What are we looking at? The target is a corrinoid adenosyltransferase from Candidatus Cloacimonadota, a member of an enzyme family that transfers an adenosyl group from ATP to a corrinoid such as vitamin B12. The sequence here may be one domain of the protein. The binder is a small protein of 64 residues. Nothing here has been tested at the bench: the structures are computed, and every effect on binding is a model's prediction.

Target sequence: MSLTTKKGDQGKTSLYSGERVWKDNSRVKAYGTVDELDAFISDAKHLITHPSYFQLLEDIQKILARMMGQLATKTKTYPEPITIEEVKKLSEAIQILEEKTPLKGFVIPGSIVVSARLDICRTIARRAEREIITLARKEEVAPEILQYINRLSDFFFILARTLEAEAGAIKYLKTN

Starting binder: VDFEAMLRRLEELVEAGDSEEFGEAMAEFLDEFEKSGLSKSERREVVERAEKIWAAQYRAEQAR

Where does the binder sit? The target offers three kinds of surface. Helices present Y31, D35, D38, A65, R66, M68 and A72; a strand region presents T13, S14, L15 and R20; loops present Y16, K76, Y78, P79 and E80. So the site mixes greasy patches with charges of both signs. The binder covers it with its second and third helices. At the center its W54 lies against L15, Y16, Y31, M68 and A72 and hydrogen-bonds to the backbone of S14. Nearby, its R59 forms salt bridges with D35 and D38, and its E61 forms one with R20.

Begin small: what happens if a hydroxyl is added on the second helix, with A to S at position 27? The binder's A27 only grazes the target's S17 and K76. Predicted affinity is essentially unchanged, and the mutation is not kept. S27 does gain a hydrogen bond to K76, but one polar contact with a lysine probably adds little here.

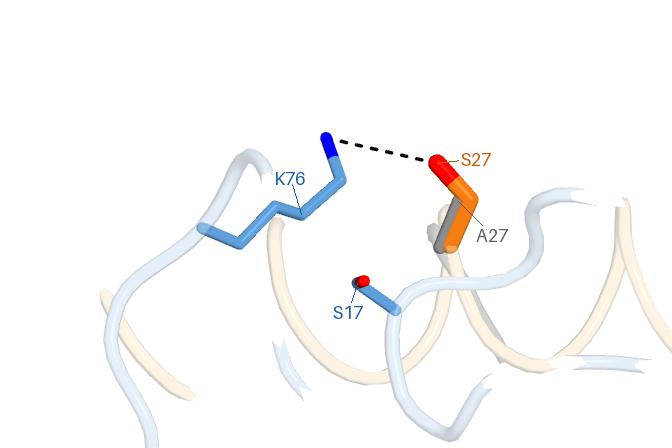
Position 27 with A to S, the old side chain in gray, the new one in orange and target residues S17 and K76 in blue. Dashes in these pictures mark polar contacts in a single prediction; only those that persist from model to model count as bonds in the text.

What if the third helix gets a longer, greasy side chain, A to M at position 50? A50 has just a light contact with the target's Y16. Predicted affinity decreases, and the running best stays as it is. The model does not settle on a position for M50, so the contacts give no firm explanation; the added bulk may be hard to accommodate.

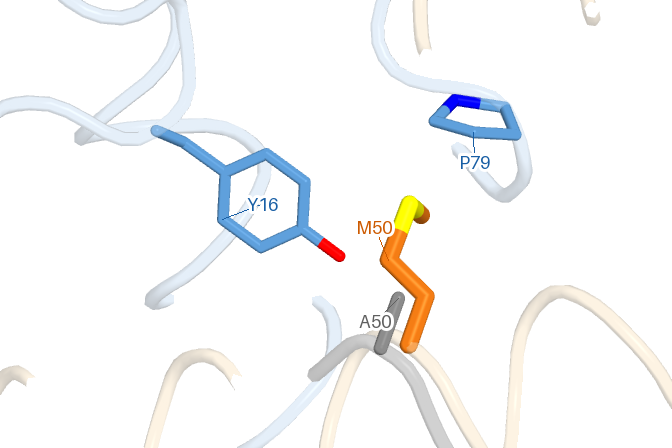
A to M at position 50, shown with target residues Y16 and P79.

Does a charge on the first helix matter? Try E to A at position 15, where the binder's E15 has no steady contact with the target. The mutation is predicted to be tolerated, with no real change, and it is set aside. A15 makes no steady contact either. Elsewhere the binder's E51 comes to rest on Y16 while R59 loses its salt bridge with D38, and neither shift comes with a clear change in computed binding.

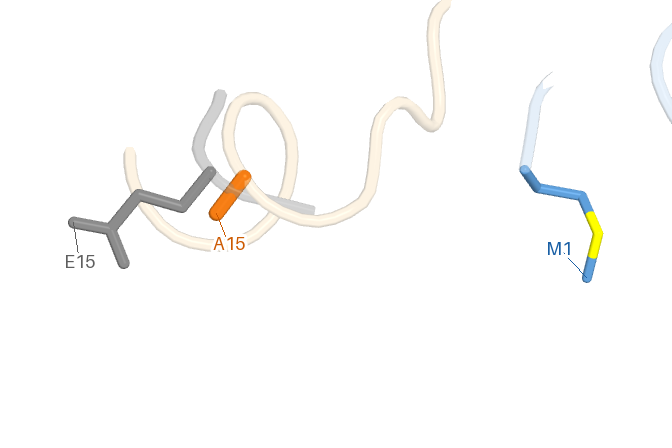
E to A at position 15, shown with target residue M1.

Now reverse a charge: R to E at position 44, on the third helix. R44 sits near the target's E80 without a firm contact. What should a negative charge do there? Computed binding hardly moves, and the running best keeps R44. E44 now lies close to E80, a like charge. That looks unfavorable, but the contact is probably too loose to count for much.

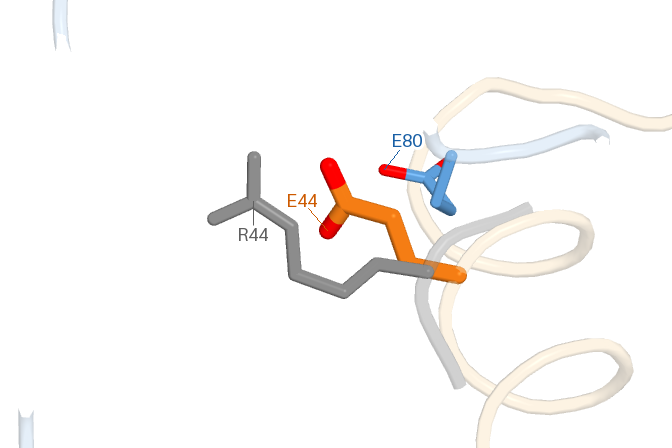
R to E at position 44, shown with target residue E80.

What about four mutations at once: S to G at position 19, E to D at position 20, A to R at position 55 and Y to F at position 58? S19 rests on the target's K7, and E20 lightly touches the same lysine. A55 has no steady contact, while Y58 lies against Y31, D35 and M68. Predicted affinity goes up, and this mutant becomes the running best. The backbone of G19 now hydrogen-bonds to S14, D20 forms a salt bridge with the target's R20, R55 lies over M68, and F58 keeps all three of Y58's contacts. The opposite charges of D20 and R20 are a plausible contributor, but the four arrived together and the gain cannot be divided among them.

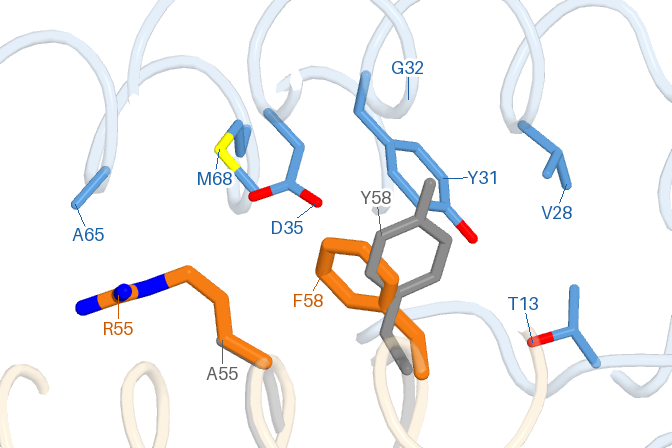
Y to F at position 58 and A to R at position 55, shown with target residues T13, V28, Y31, G32, D35, A65 and M68.

Can the third helix reach further with A to L at position 60? A60 has no steady contact in the running best. The answer is a predicted affinity that stays about level, so A60 remains. L60 does find the target's L3, a greasy side chain meeting another. The extra contact may simply be too small to register.

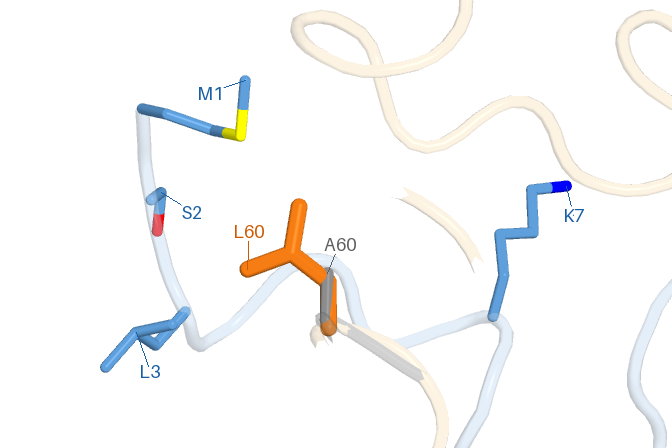
A to L at position 60, shown with target residues M1, S2, L3 and K7.

On the second helix, F33 lies against the target's P79. Is an aromatic ring needed there, or will a long charged chain do? The mutation is F to R at position 33. It is predicted to be damaging, and F33 stays. R33 still touches P79, so contact alone is not enough; a likely reason is that a charged side chain suits a proline less well than a greasy ring does.

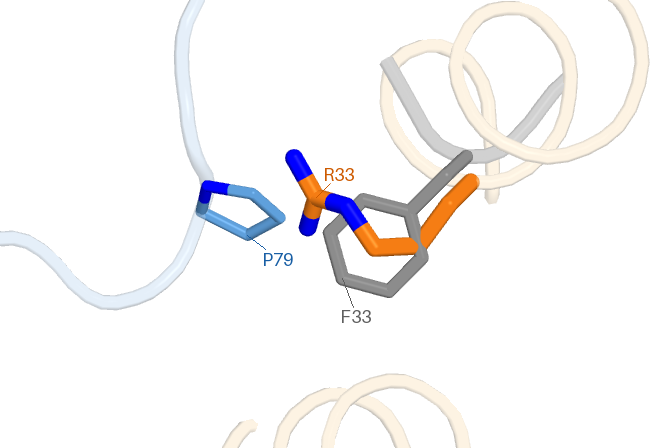
F to R at position 33, shown with target residue P79.

Consider another set of four: D to N at position 31, F to L at position 33, A to R at position 50 and R to K at position 59. D31 forms a salt bridge with K76, F33 covers P79, A50 grazes Y16, and R59 bridges both D35 and D38. How does the mutant fare? Computed binding goes down, and none of the four is carried forward. R50 gains hydrogen bonds to Y16, including its backbone. Against that, N31 has only a hydrogen bond to K76, L33 has no steady contact, and K59 holds D35 alone. Weaker charge pairing and the lost ring may outweigh what R50 gains, though the mutant cannot show which change matters most.

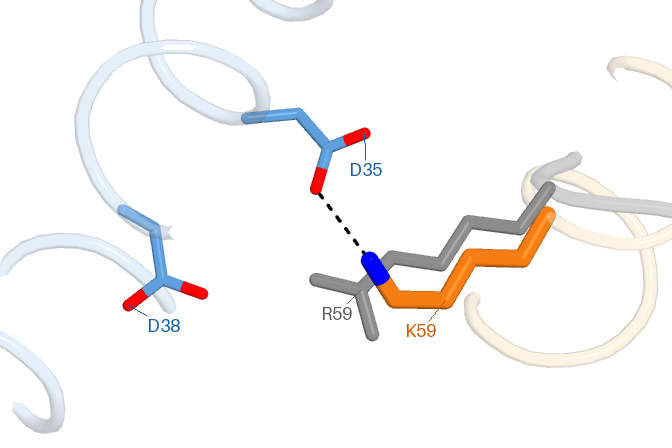
R to K at position 59, shown with target residues D35 and D38.

If arginine is a poor replacement for F33, what about a larger ring, F to W at position 33? F33 is still lying on P79. Predicted affinity is about the same, and the phenylalanine is retained. W33 covers the same proline, which fits the idea that an aromatic side chain is suitable here and that extra size brings little.

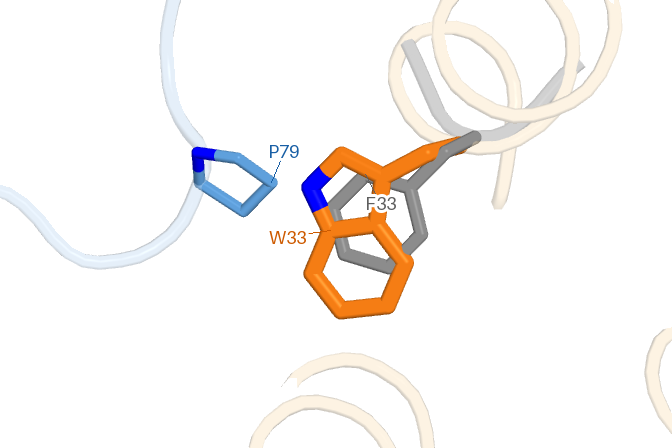
F to W at position 33, shown with target residue P79.

Next, V to N at position 47, on the third helix. V47 makes greasy contact with P79 and E80. Would you give that up for a polar side chain? The mutation is predicted to be advantageous, and the mutant becomes the running best. N47 keeps P79 and E80, and adds hydrogen bonds to Y16 and Y78. The likely reason is that a small polar side chain can use the tyrosines' polar groups without losing the proline. The gain comes even though E61 no longer hydrogen-bonds to the backbone of S14.

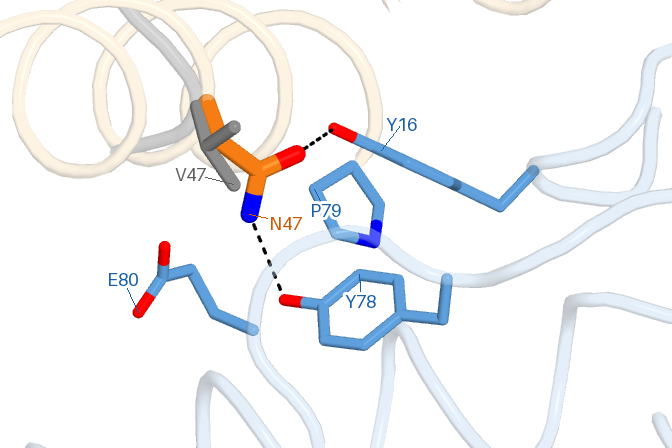
V to N at position 47, shown with target residues Y16, Y78, P79 and E80.

What do four scattered mutations do together: E to I at position 24, M to V at position 26, R to F at position 43 and E to K at position 51? E24 has no steady contact, M26 lies on Y16, and R43 skims P79 and E80. E51 rests on Y16 and A65, and its backbone hydrogen-bonds to Y16. Predicted affinity falls drastically, and the running best is untouched. The model gives no reliable placement for any of the new side chains, so there are no new contacts to interpret. The blame cannot be assigned to one position.

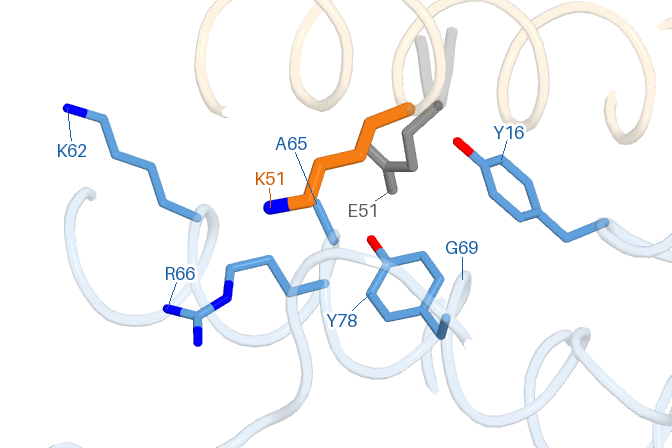
E to K at position 51, laid onto the earlier design's pose, with target residues Y16, K62, A65, R66, G69 and Y78.

Is the exact shape of a greasy side chain important at position 30? The mutation is L to M. L30, on the second helix, touches Y16, S17, K76 and P79. Computed binding is nearly unchanged, and L30 stays. M30 keeps Y16 and K76 but not S17 or P79. Both side chains are greasy and similar in size, which probably explains why the swap is tolerated.

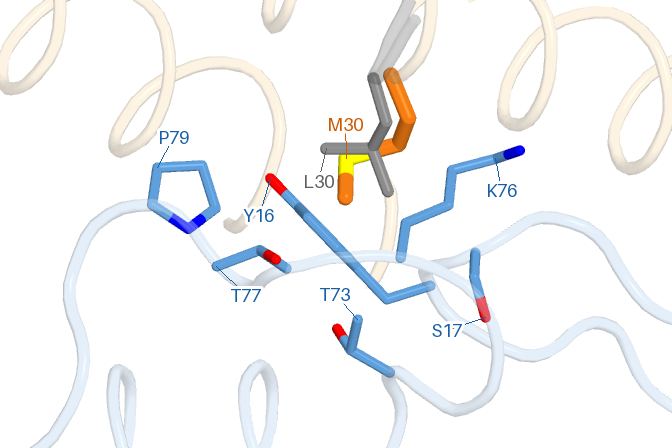
L to M at position 30, shown with target residues Y16, S17, T73, K76, T77 and P79.

Does R55, which lies over M68, need its charge? Try R to M at position 55. The mutation is predicted to be neutral, and the arginine is kept. M55 touches both A65 and M68, while N47 loses its contact with Y78's side, though not necessarily its hydrogen bond. With R55 making no salt bridge in this running best, a greasy replacement may give up little.

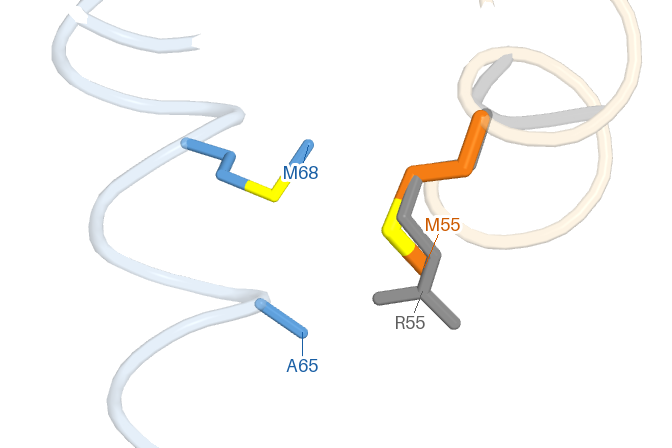
R to M at position 55, shown with target residues A65 and M68.

Return to position 51, this time alone: E to L. E51 rests on Y16 and A65, with its backbone hydrogen-bonded to Y16. What does removing the charge do? Predicted affinity is higher, and this mutant is the new running best. L51 lies against Y16 and R66. A greasy side chain probably suits the tyrosine ring and the carbon chain of the arginine better than a charged one. Elsewhere, E34 gains a hydrogen bond to T77 and R55 a salt bridge with D35.

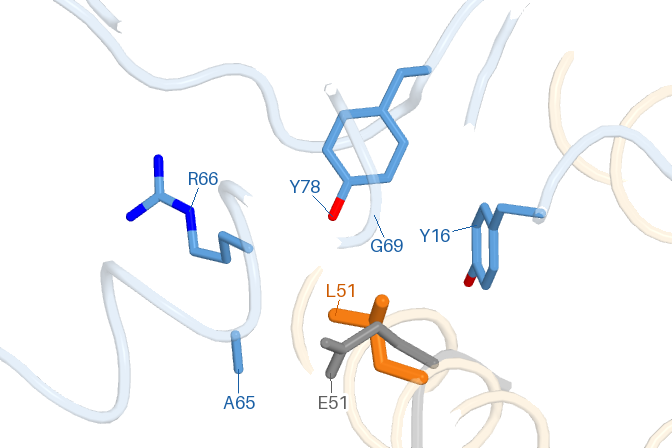
E to L at position 51, shown with target residues Y16, A65, R66, G69 and Y78.

What of a residue in the loop between helices, S to A at position 36? S36 has no steady contact with the target. Predicted affinity barely shifts, and S36 remains. A36 makes no steady contact either, so a small change away from the interface plausibly has little to act on.

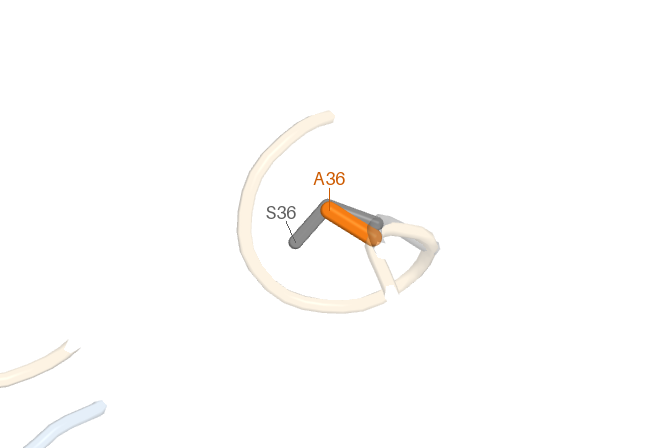
S to A at position 36, with no target residue close enough to be drawn.

The surroundings have changed, so does L to M at position 30 now read differently? L30 again touches Y16, S17, K76 and P79. Once more the mutation is predicted to be tolerated without a gain, and the leucine stays. M30 keeps Y16 and K76. The backbone of G19 gains a hydrogen bond to R20, while D31 loses its packing against K76. The likeness of the two greasy side chains still seems the simplest reading.

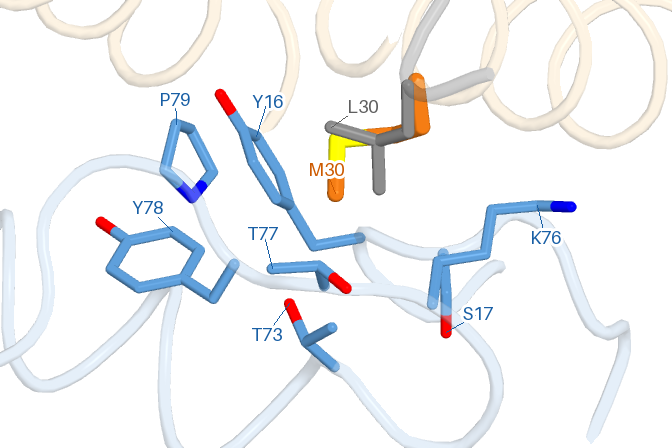
L to M at position 30 in the newer design, shown with target residues Y16, S17, T73, K76, T77, Y78 and P79.

And A to S at position 27, in this same running best? A27 lightly touches S17, G18 and K76. Computed binding again stays level, so A27 is retained. S27 forms its hydrogen bond to K76 as before, and F22 settles on S14. In both settings, the added polar contact appears to be worth little.

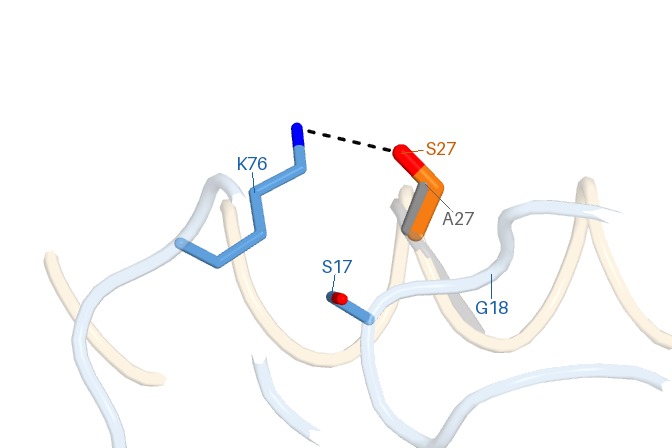
A to S at position 27 in the newer design, shown with target residues S17, G18 and K76.

Which design stands at the end? It is the mutant that took L at position 51, which also carries G19, D20, N47, R55 and F58. Its predicted affinity is far higher than the starting design's.

Final binder: VDFEAMLRRLEELVEAGDGDEFGEAMAEFLDEFEKSGLSKSERREVNERALKIWRAQFRAEQAR

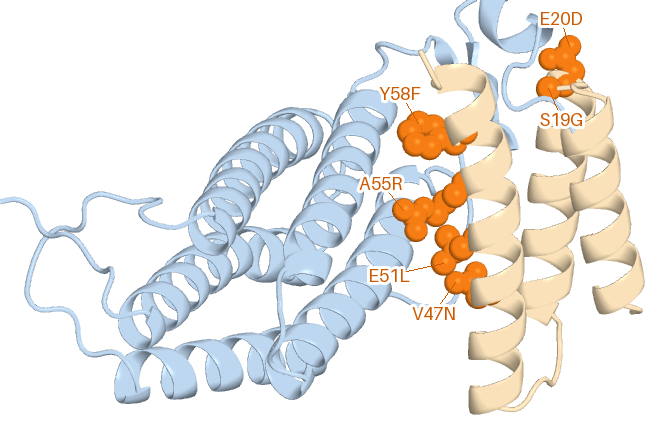
The whole complex, with the target in pale blue, the binder in pale orange and the side chains that differ from the start as orange spheres.

So what does this target want from a binder? The predictions favor a greasy center framed by matched charges. W54 fills the middle, over L15, Y16, Y31, M68 and A72, and F58 lies beside it on Y31 and M68; W54 was never varied, so its importance is read from its contacts alone. Around Y16, position 51 favors leucine over glutamate, and position 30 accepts leucine or methionine.

At P79, keep an aromatic side chain at position 33: phenylalanine and tryptophan are predicted to be equivalent, and arginine is worse. At position 47, asparagine is favored over valine, where it can reach Y16 and Y78 while keeping P79.

For charge, place acids near the target's R20 and K76, as D20, E61 and D31 do, and bases near D35 and D38, as R59 and R55 do. The support for D20 and for keeping R59 comes from mutants with several changes, so it remains suggestive, and R55 was replaceable by methionine before its salt bridges formed.

What should be avoided? A charged residue on P79, and methionine at position 50, where arginine also came with a loss, though in a group of four. Be wary, too, of changing several contact positions at once, since a large predicted loss then teaches little about its cause. And do not count on one added contact at the edge: at positions 27 and 60, new contacts bring no clear predicted gain.